The nanobody studied here covers a mostly helical surface, with adjoining loops, on a DeoR family transcriptional regulator from Lysinibacillus. All structures and binding effects described are computed, not measured.

Target sequence: MYMIERQHQILQFIRQHKVVKLVTLTKEFNVSMETIRRDVQQLMQDKKIEKFYGGVKYIEPAEGLIDHRLHEQLTEKIAIARACASLVQDGECIFIDSGTTTYQMTPFLLDKEKLTVVTNSLPVAFDLIGSNIEVILLGGKVRHSEKSVTSNEFLFRFEHLNINKAFICASGVSIEKGISDFSLDEAITRKQIISISQKVYVATDSSKFNKDVAIQVCPVDDVDVIITDDALSKKTIQHFSEKGVQIKTVNMA

Starting nanobody: QVQLQESGGGLVQPGGSLRLSCAASGFTSSIGAMYWVRQAPGEGREWVSVINWSDGSSYYADSVKGRFTIARDNVKNTLYLLMDSLKSDDTAVYYCAANLFDGGGWPGFLHWGQGTQVTVSS

A model of the two together, with the target as the first chain:
């Protein structure tokens, strides 16, 4: 069956001609209107093209994201995690926090050489097994709901580690109360990691801004950069900048 | 038991095109994201492209932007990589990988296929 090849050729034709009528597609590809409508429907569902008066028009790979709710979606987490991973250099020692946003970093780190990853996340550690990445899993008590390790007394002393970059998740971010989380045990672990890290990055979607949850992890002064999606208002970005906190918004394309 | 089976690799001349497929089966969880990752001889693995399975949103490594297209078929649970304008630097084993949600709202473990060889040679 050649449906996927035909759909790819249709997509490239639309890309080249910008706006294309469906009847033009039937002539170019020598197929029925029913076939073209089916192909176009699949390409629209995949956010590759969109309706335009009289036909369809090409969406650059990220243009279809406007039609989706991106503030809680896996798409935002992947984009933030990709941006975080792009900051990582060969030979570094990094911390990857527990959480669904920082977890998404693991596929994007595979090409880094001589990378050491320190983590309290069981999913991160498991996904890096068999890679070239050196993994240090913090020992301690397992939190089943988060699949993470927390402890007041870790099985080995990690404060002898030189962490170049720490990537921390957050449940709440505000100027007044800083970074917050729901779990005391997670907050204690994060505070310890922050204290031994050269640079601290907070990776969180924009829905966490201007919120405070039960346990303060650290004040904003302890954070170097917050990496978030592109839904954060310019006013909010300016307020954090005035307090010395850089916000980096990710390209959702 | 989750299985990812890649196919469609082969030998192609520079400037040529290939389509890779990855059939996913044996899972009881919803698919989160799916990836193409490649490994050139003597190199580490390098991510190529990712798609959010639910909404089709996709991203590409800079080295392949504009030349490669990731696509999915939700009915057949099949991932595709449509590769155009192939270069010698694209020679690698190409793997598909999937995040599967395990039913608790937490992404499951990343699952890998066996890989398919792509060779771009004049």
């Amino acid at each position: 069956m050649y449906m996927i090849e035909r759909q790819h050729q249709i997509l490239q034709f639309i890309r080249q001609h910008k706006v294309v009528k469906l009847v033009t597609l039937t002539k170019e590809f020598n197929v029925s209107m029913e076939t073209i409508r089916r192909d176009v429907q699949q390409l629209m569902q995949d956010k590759k093209i969109e309706k335009f008066y009289g036909g369809v028009k090409y969406i650059e790979p990220a243009e279809g994201l406007i039609d989706h709710r991106l503030h809680e979606q896996l798409t935002e987490k992947i984009a933030i995690a990709r941006a975080c991973a792009s900051l990582v250099q060969d030979g570094e020692c990094i911390f990857i926090d527990s959480g669904t946003t920082t977890y998404q970093m693991t596929p994007f780190l595979l090409d880094k050489e001589k990378l050491t990853v320190v983590t309290n996340s069981l999913p991160v550690a498991f996904d890096l097994i068999g890679s070239n990445i050196e993994v240090i899993l913090l020992g301690g008590k397992v939190r089943h709901s988060e699949k993470s390790v927390t402890s007041n007394e870790f099985l080995f002393r990690f404060e002898h580690l030189n962490i170049n970059k720490a990537f921390i998740c957050a449940s709440g971010v505000s100027i007044e109360k800083g970074i917050s989380d729901f779990s005391l045990d997670e907050a204690i672990t994060r505070k310890q990691i922050i204290s031994i890290s050269q640079k601290v990055y907070v990776a969180t979607d924009s829905s966490k801004f201007n919120k405070d949850v039960a346990i303060q992890v650290c004040p904003v002064d302890d954070v170097d950069v917050i990496i978030t999606d592109d839904a954060l208002s310019k006013k909010t970005i300016q307020h954090f900048s005035e307090k010395g906190v850089q916000i980096k918004t990710v390209n959702m394309a | 038991q989750v299985q990812l089976q890649e196919s469609g690799g082969g030998l192609v001349q520079p400037g040529g095109s290939l389509r890779l497929s990855c059939a996913a089966s044996g899972f009881t969880s919803s698919i989160g994201a799916m990836y193409w990752v490649r490994q050139a001889p003597g190199e580490g693995r390098e991510w190529v492209s990712v798609i959010n399975w639910s909404d089709g949103s996709s991203y590409y490594a800079d080295s392949v932007k504009g030349r490669f297209t990731i696509a999915r078929d939700n009915v057949k649970n099949t991932l595709y990589l449509l590769m155009d304008s192939l270069k010698s630097d694209d020679t690698a084993v190409y793997y598909c990988a999937a995040n599967l949600f395990d039913g608790g709202g937490w992404p499951g473990f990343l699952h890998w296929g066996q890989g398919t060889q792509v060779t771009v040679s004049s």

Numbering is sequential along each chain and follows no antibody scheme. Residues belong to the nanobody unless marked as the target's. Each round mutates the reference, the best design so far, which is initially the starting nanobody.

Round 1 tests G32V/Y35I/N52H. In CDR1, Gly32 grazes target Leu74, while Tyr35 hydrogen-bonds to target Gln104 and rests on target Pro107; in CDR2, Asn52 hydrogen-bonds to target Thr75. The predicted effect is strongly unfavorable for binding. No reliable pose emerges, and although two hydrogen bonds are at risk, the loss cannot be assigned to one mutation.

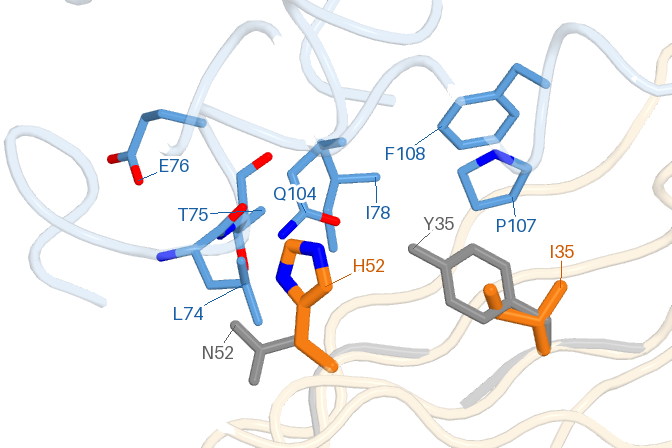
N52H and Y35I on the reference pose near target Thr75, Gln104 and Pro107, with old side chains gray, new ones orange and target residues blue. Dashes in these pictures mark polar contacts in a single prediction; the text goes by what most predictions agree on, which may be fewer bonds.

Round 2 makes W106F in CDR3, where the tryptophan lies against target Gly99, Thr100, Pro123 and Lys147. The model indicates a weaker interface. The variant cannot be placed with confidence; a phenyl ring may be too small to span the patch that the indole covers.

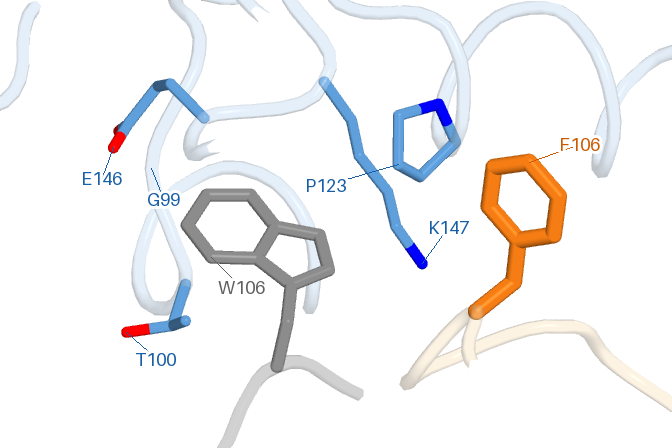
W106F on the reference pose near target Gly99, Thr100, Pro123 and Lys147.

Round 3 combines D102W/W106Y/G108Y. Besides Trp106, this replaces Asp102, which forms a salt bridge with target Lys147, and Gly108, whose backbone hydrogen-bonds to target Tyr103. Against the reference, the variant is expected to lose heavily on binding. Its contacts are uncertain, but two added bulky rings could distort CDR3 and compound the loss of the indole at 106.

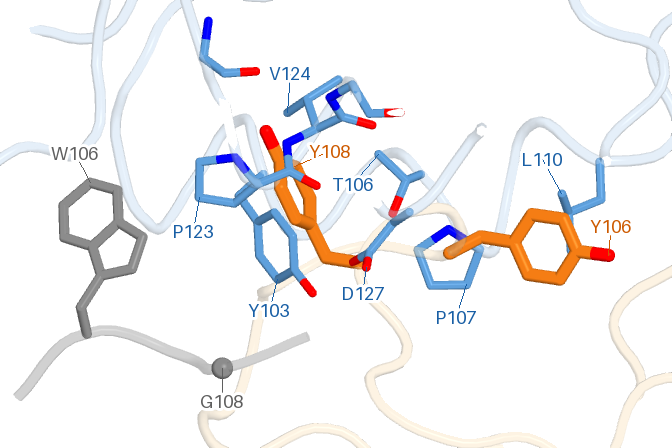
W106Y and G108Y on the reference pose near target Tyr103, Pro123 and Asp127.

Round 4 introduces N52D, turning the amide that bonds to target Thr75 into a carboxylate. This is predicted to render the nanobody much less potent at binding. No dependable pose results. Aspartate keeps the shape of asparagine, which suggests that the added charge or the missing hydrogen-bond donor is responsible.

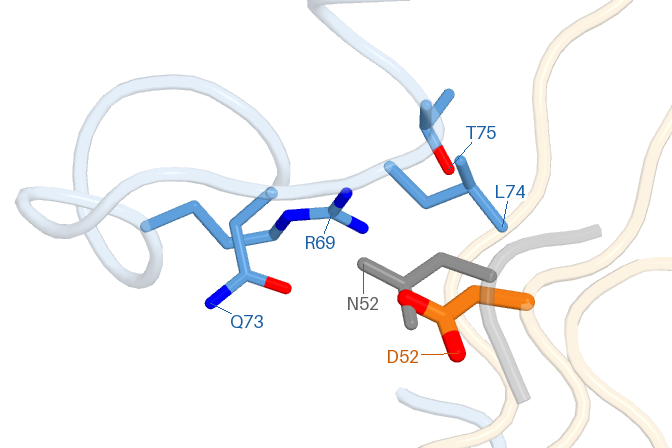
N52D near target Arg69, Gln73, Leu74 and Thr75.

Round 5 tries N52Q, lengthening the same partner of target Thr75 by one methylene. Computed affinity stands below that of the reference. The placement is again unresolved; since the amide is retained, its exact reach probably matters.

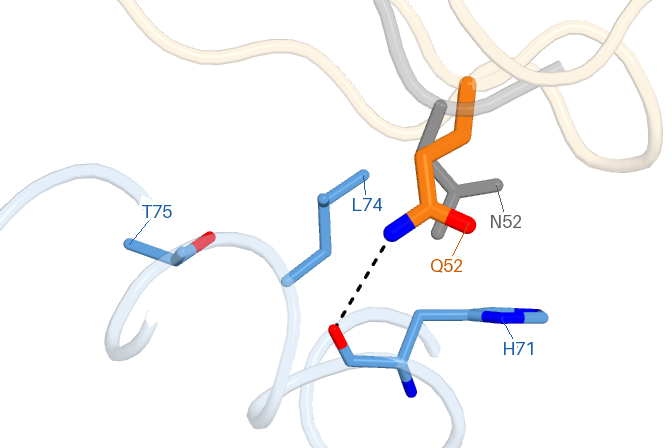
N52Q near target His71, Leu74 and Thr75.

Round 6 makes N52L, exchanging the amide beside target Thr75 for a hydrocarbon of similar size. The mutation is a predicted loss for binding. There is no trustworthy pose, but leucine's side chain cannot hydrogen-bond, and the three single substitutions together point to a need for a short, neutral amide.

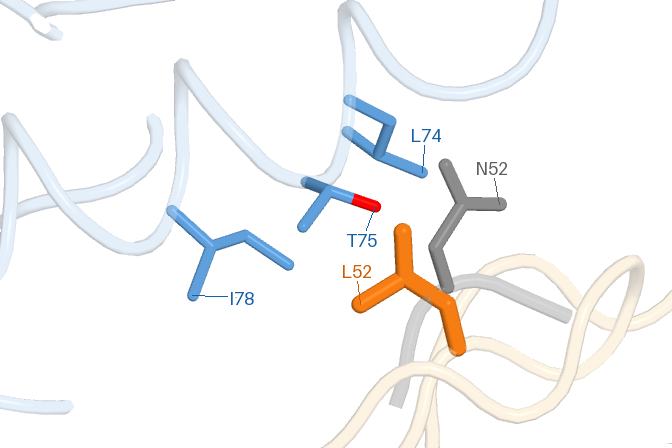
N52L near target Leu74, Thr75 and Ile78.

Round 7 applies S54K/D55E/S57K to CDR2. Ser54 has no persistent contact, Asp55 lies against target His68, and Ser57 only brushes target Thr75. The computed effect is favorable for binding, and this variant becomes the reference.

In a shifted pose, Glu55 hydrogen-bonds to target Thr75, while Lys57 packs against target Thr75 and Ala253 and bonds to the backbone of target Met252 and Ala253. Lys54 finds no stable partner. Elsewhere, Tyr59 gains target Ala79, Phe101 gains target Leu74, and Leu82 leaves target Ile4. The longer side chains plausibly improve reach, though no mutation is tested alone.

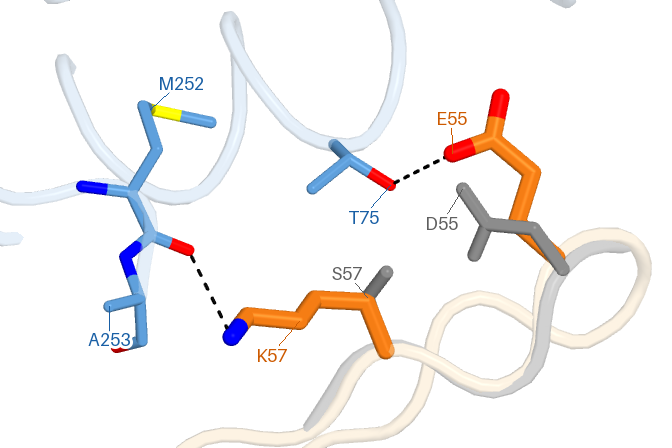
D55E and S57K near target Thr75, Met252 and Ala253, with the earlier binder overlaid on the new pose.

Round 8 tests K57S/N99Q/F101Y. Lys57 holds the contacts just described, Asn99 hydrogen-bonds to target Tyr103, and Phe101 sits against target Leu70, His71 and Leu74. The model shows a greatly weakened interface. The nanobody docks differently: Ser57 has no lasting contact, while Gln99 and Tyr101 both meet target Phe156 and bond to the backbone of target Leu137 and Leu155, respectively. These contacts apparently fail to replace the former ones.

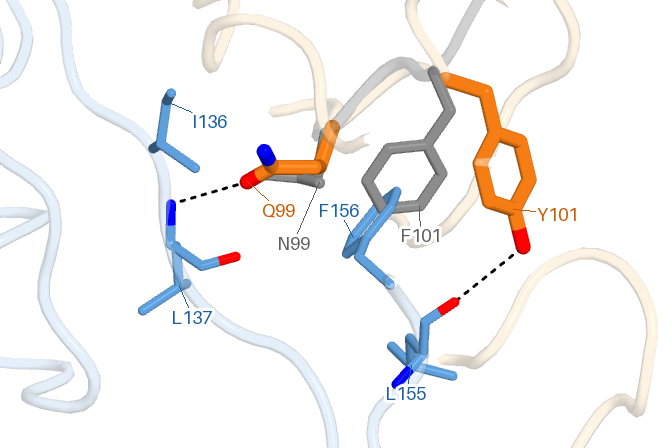
N99Q and F101Y near target Leu137, Leu155 and Phe156, with the reference overlaid on the new pose.

Round 9 makes F109I at a CDR3 residue that packs against target Phe126. Against the reference, it is predicted to lose on binding. Ile109 touches target Pro123 instead, Glu46 gains target Asp111, and Tyr59 loses target Ala79. A shorter, branched side chain probably cannot reproduce the contact between two aromatic rings.

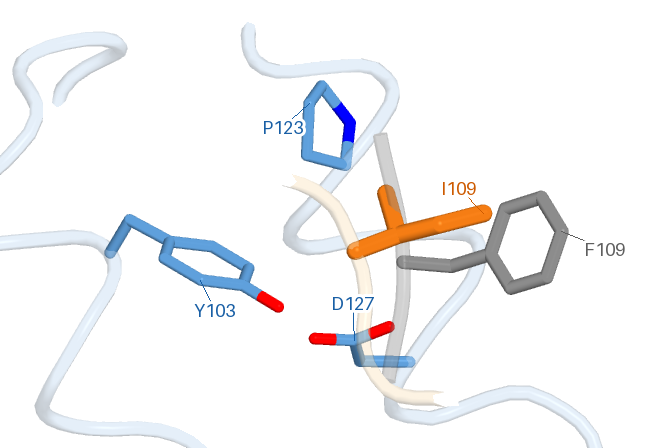
F109I near target Tyr103, Pro123 and Asp127, with the reference overlaid on the new pose.

Round 10 introduces Y35S at the tyrosine that engages target Gln104 and Pro107. This renders the nanobody far less potent in modelled binding. No credible pose is found. Serine keeps a hydroxyl but presumably lacks both the reach for the hydrogen bond and a ring to cover the proline.

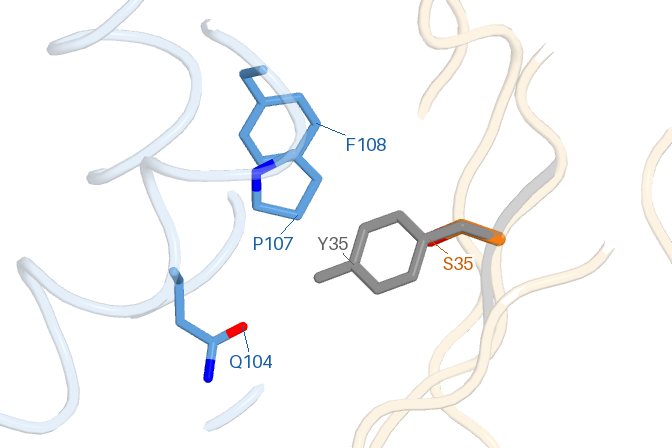
Y35S on the reference pose near target Gln104, Pro107 and Phe108.

Round 11 makes I31V, trimming a CDR1 residue in marginal contact with target His71. Predicted affinity stands about level with that of the reference, which is retained. Val31 has no consistent contact, so the removed carbon seems to contribute little.

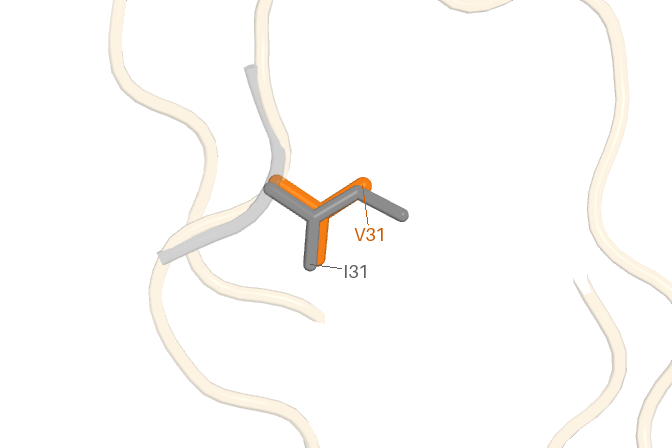
I31V, with no target residue near enough to be drawn.

Round 12 combines S30D/D102E/G105P. Ser30 skims target His71, and neither Asp102 nor Gly105 holds a stable contact in the current reference. The set is a computed loss for binding. Asp30 has no steady partner, Glu102 forms a salt bridge with target Lys147, Pro105 grazes target Thr100, and Tyr59 gains a bond to the backbone of target Met252. These contacts do not explain the decline.

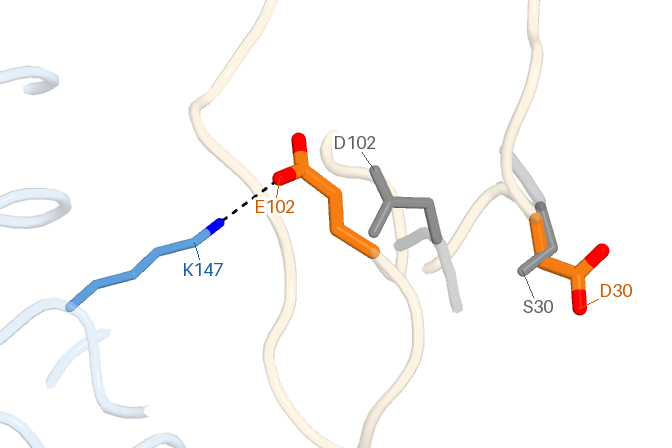
S30D and D102E with target Lys147, the reference overlaid on the new pose.

Round 13 tests K57L/W106Y/G108I. Lys57 engages target Thr75 and the target's C-terminus, Trp106 now covers target Thr100, Tyr103 and Pro123, and Gly108 lightly touches target Lys147. The predicted effect is highly unfavorable for binding. The pose is undetermined, as in round 3, which also replaces Trp106 and Gly108; disruption of CDR3 is a plausible shared cause, though K57L may contribute.

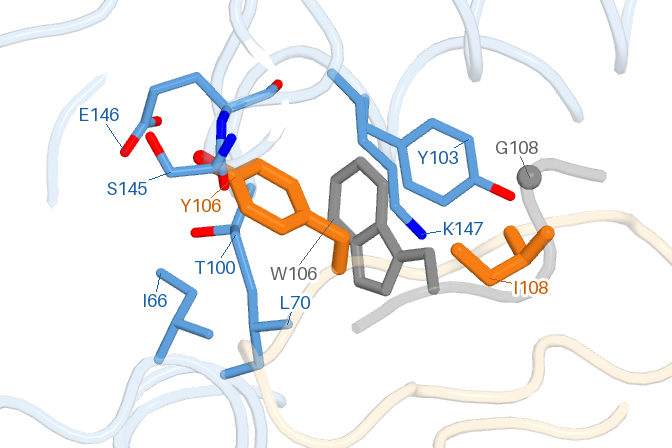
W106Y and G108I on the reference pose near target Thr100, Tyr103 and Lys147.

Round 14 makes Y59Q in CDR2, where the ring lies across target Thr75, Ile78, Ala79 and Arg82. The model indicates a stronger interface, and the variant becomes the reference. Gln59 stays against target Ala79 and hydrogen-bonds to target Arg82, which also gains a salt bridge with framework Asp62; Lys57 loses its bond to target Met252. The arginine appears better served by polar partners than by aromatic packing.

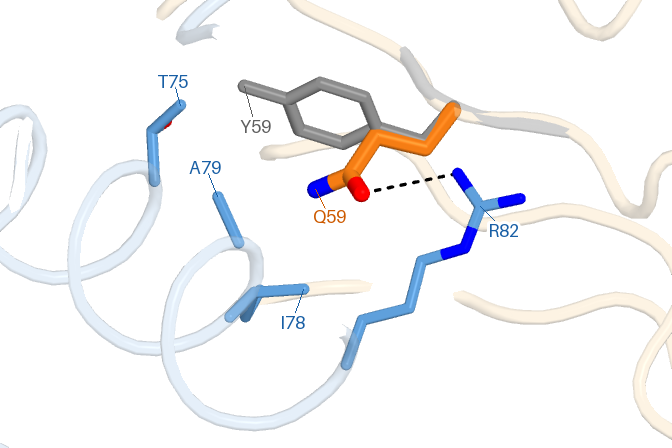
Y59Q near target Thr75, Ile78, Ala79 and Arg82, with the earlier binder overlaid on the new pose.

The best design overall carries S54K/D55E/S57K/Y59Q. It has a confidently modelled interface and is predicted to bind far better than the starting nanobody.

Final sequence: QVQLQESGGGLVQPGGSLRLSCAASGFTSSIGAMYWVRQAPGEGREWVSVINWKEGKSQYADSVKGRFTIARDNVKNTLYLLMDSLKSDDTAVYYCAANLFDGGGWPGFLHWGQGTQVTVSS

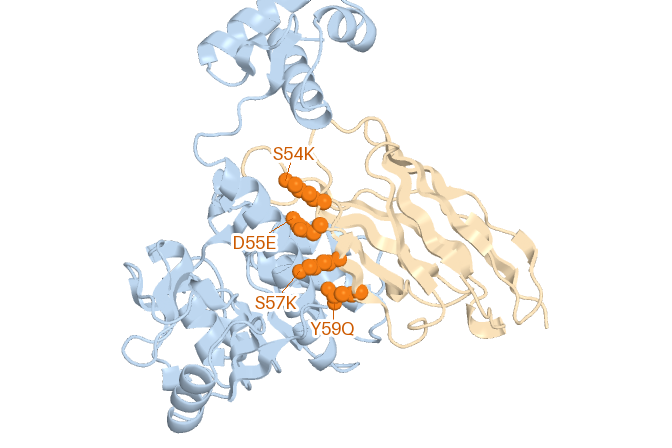
The final complex, with the target pale blue, the nanobody pale orange and the mutated side chains as orange spheres.

The predictions favor keeping large aromatics at three positions: Tyr35 against target Gln104 and Pro107, Trp106 over target Gly99, Thr100 and Pro123, and Phe109 against target Pro123 and Phe126. In CDR2 they favor polar side chains of suitable length: the short amide of Asn52 for target Thr75 and the backbone of target His71, and Gln59, alongside Asp62, for target Arg82. The long, charged Lys54, Glu55 and Lys57 are supported as a group, and end up packed along target His71 and Thr75. Framework Arg45, Trp47 and Trp112 also make contact but remain untested.

The predictions disfavor smaller side chains at 35, 106 and 109, and an acidic, longer or nonpolar residue at 52. Bulk at Gly108 and changes to Asn99 or Phe101 also look risky, although that evidence comes only from combined mutations.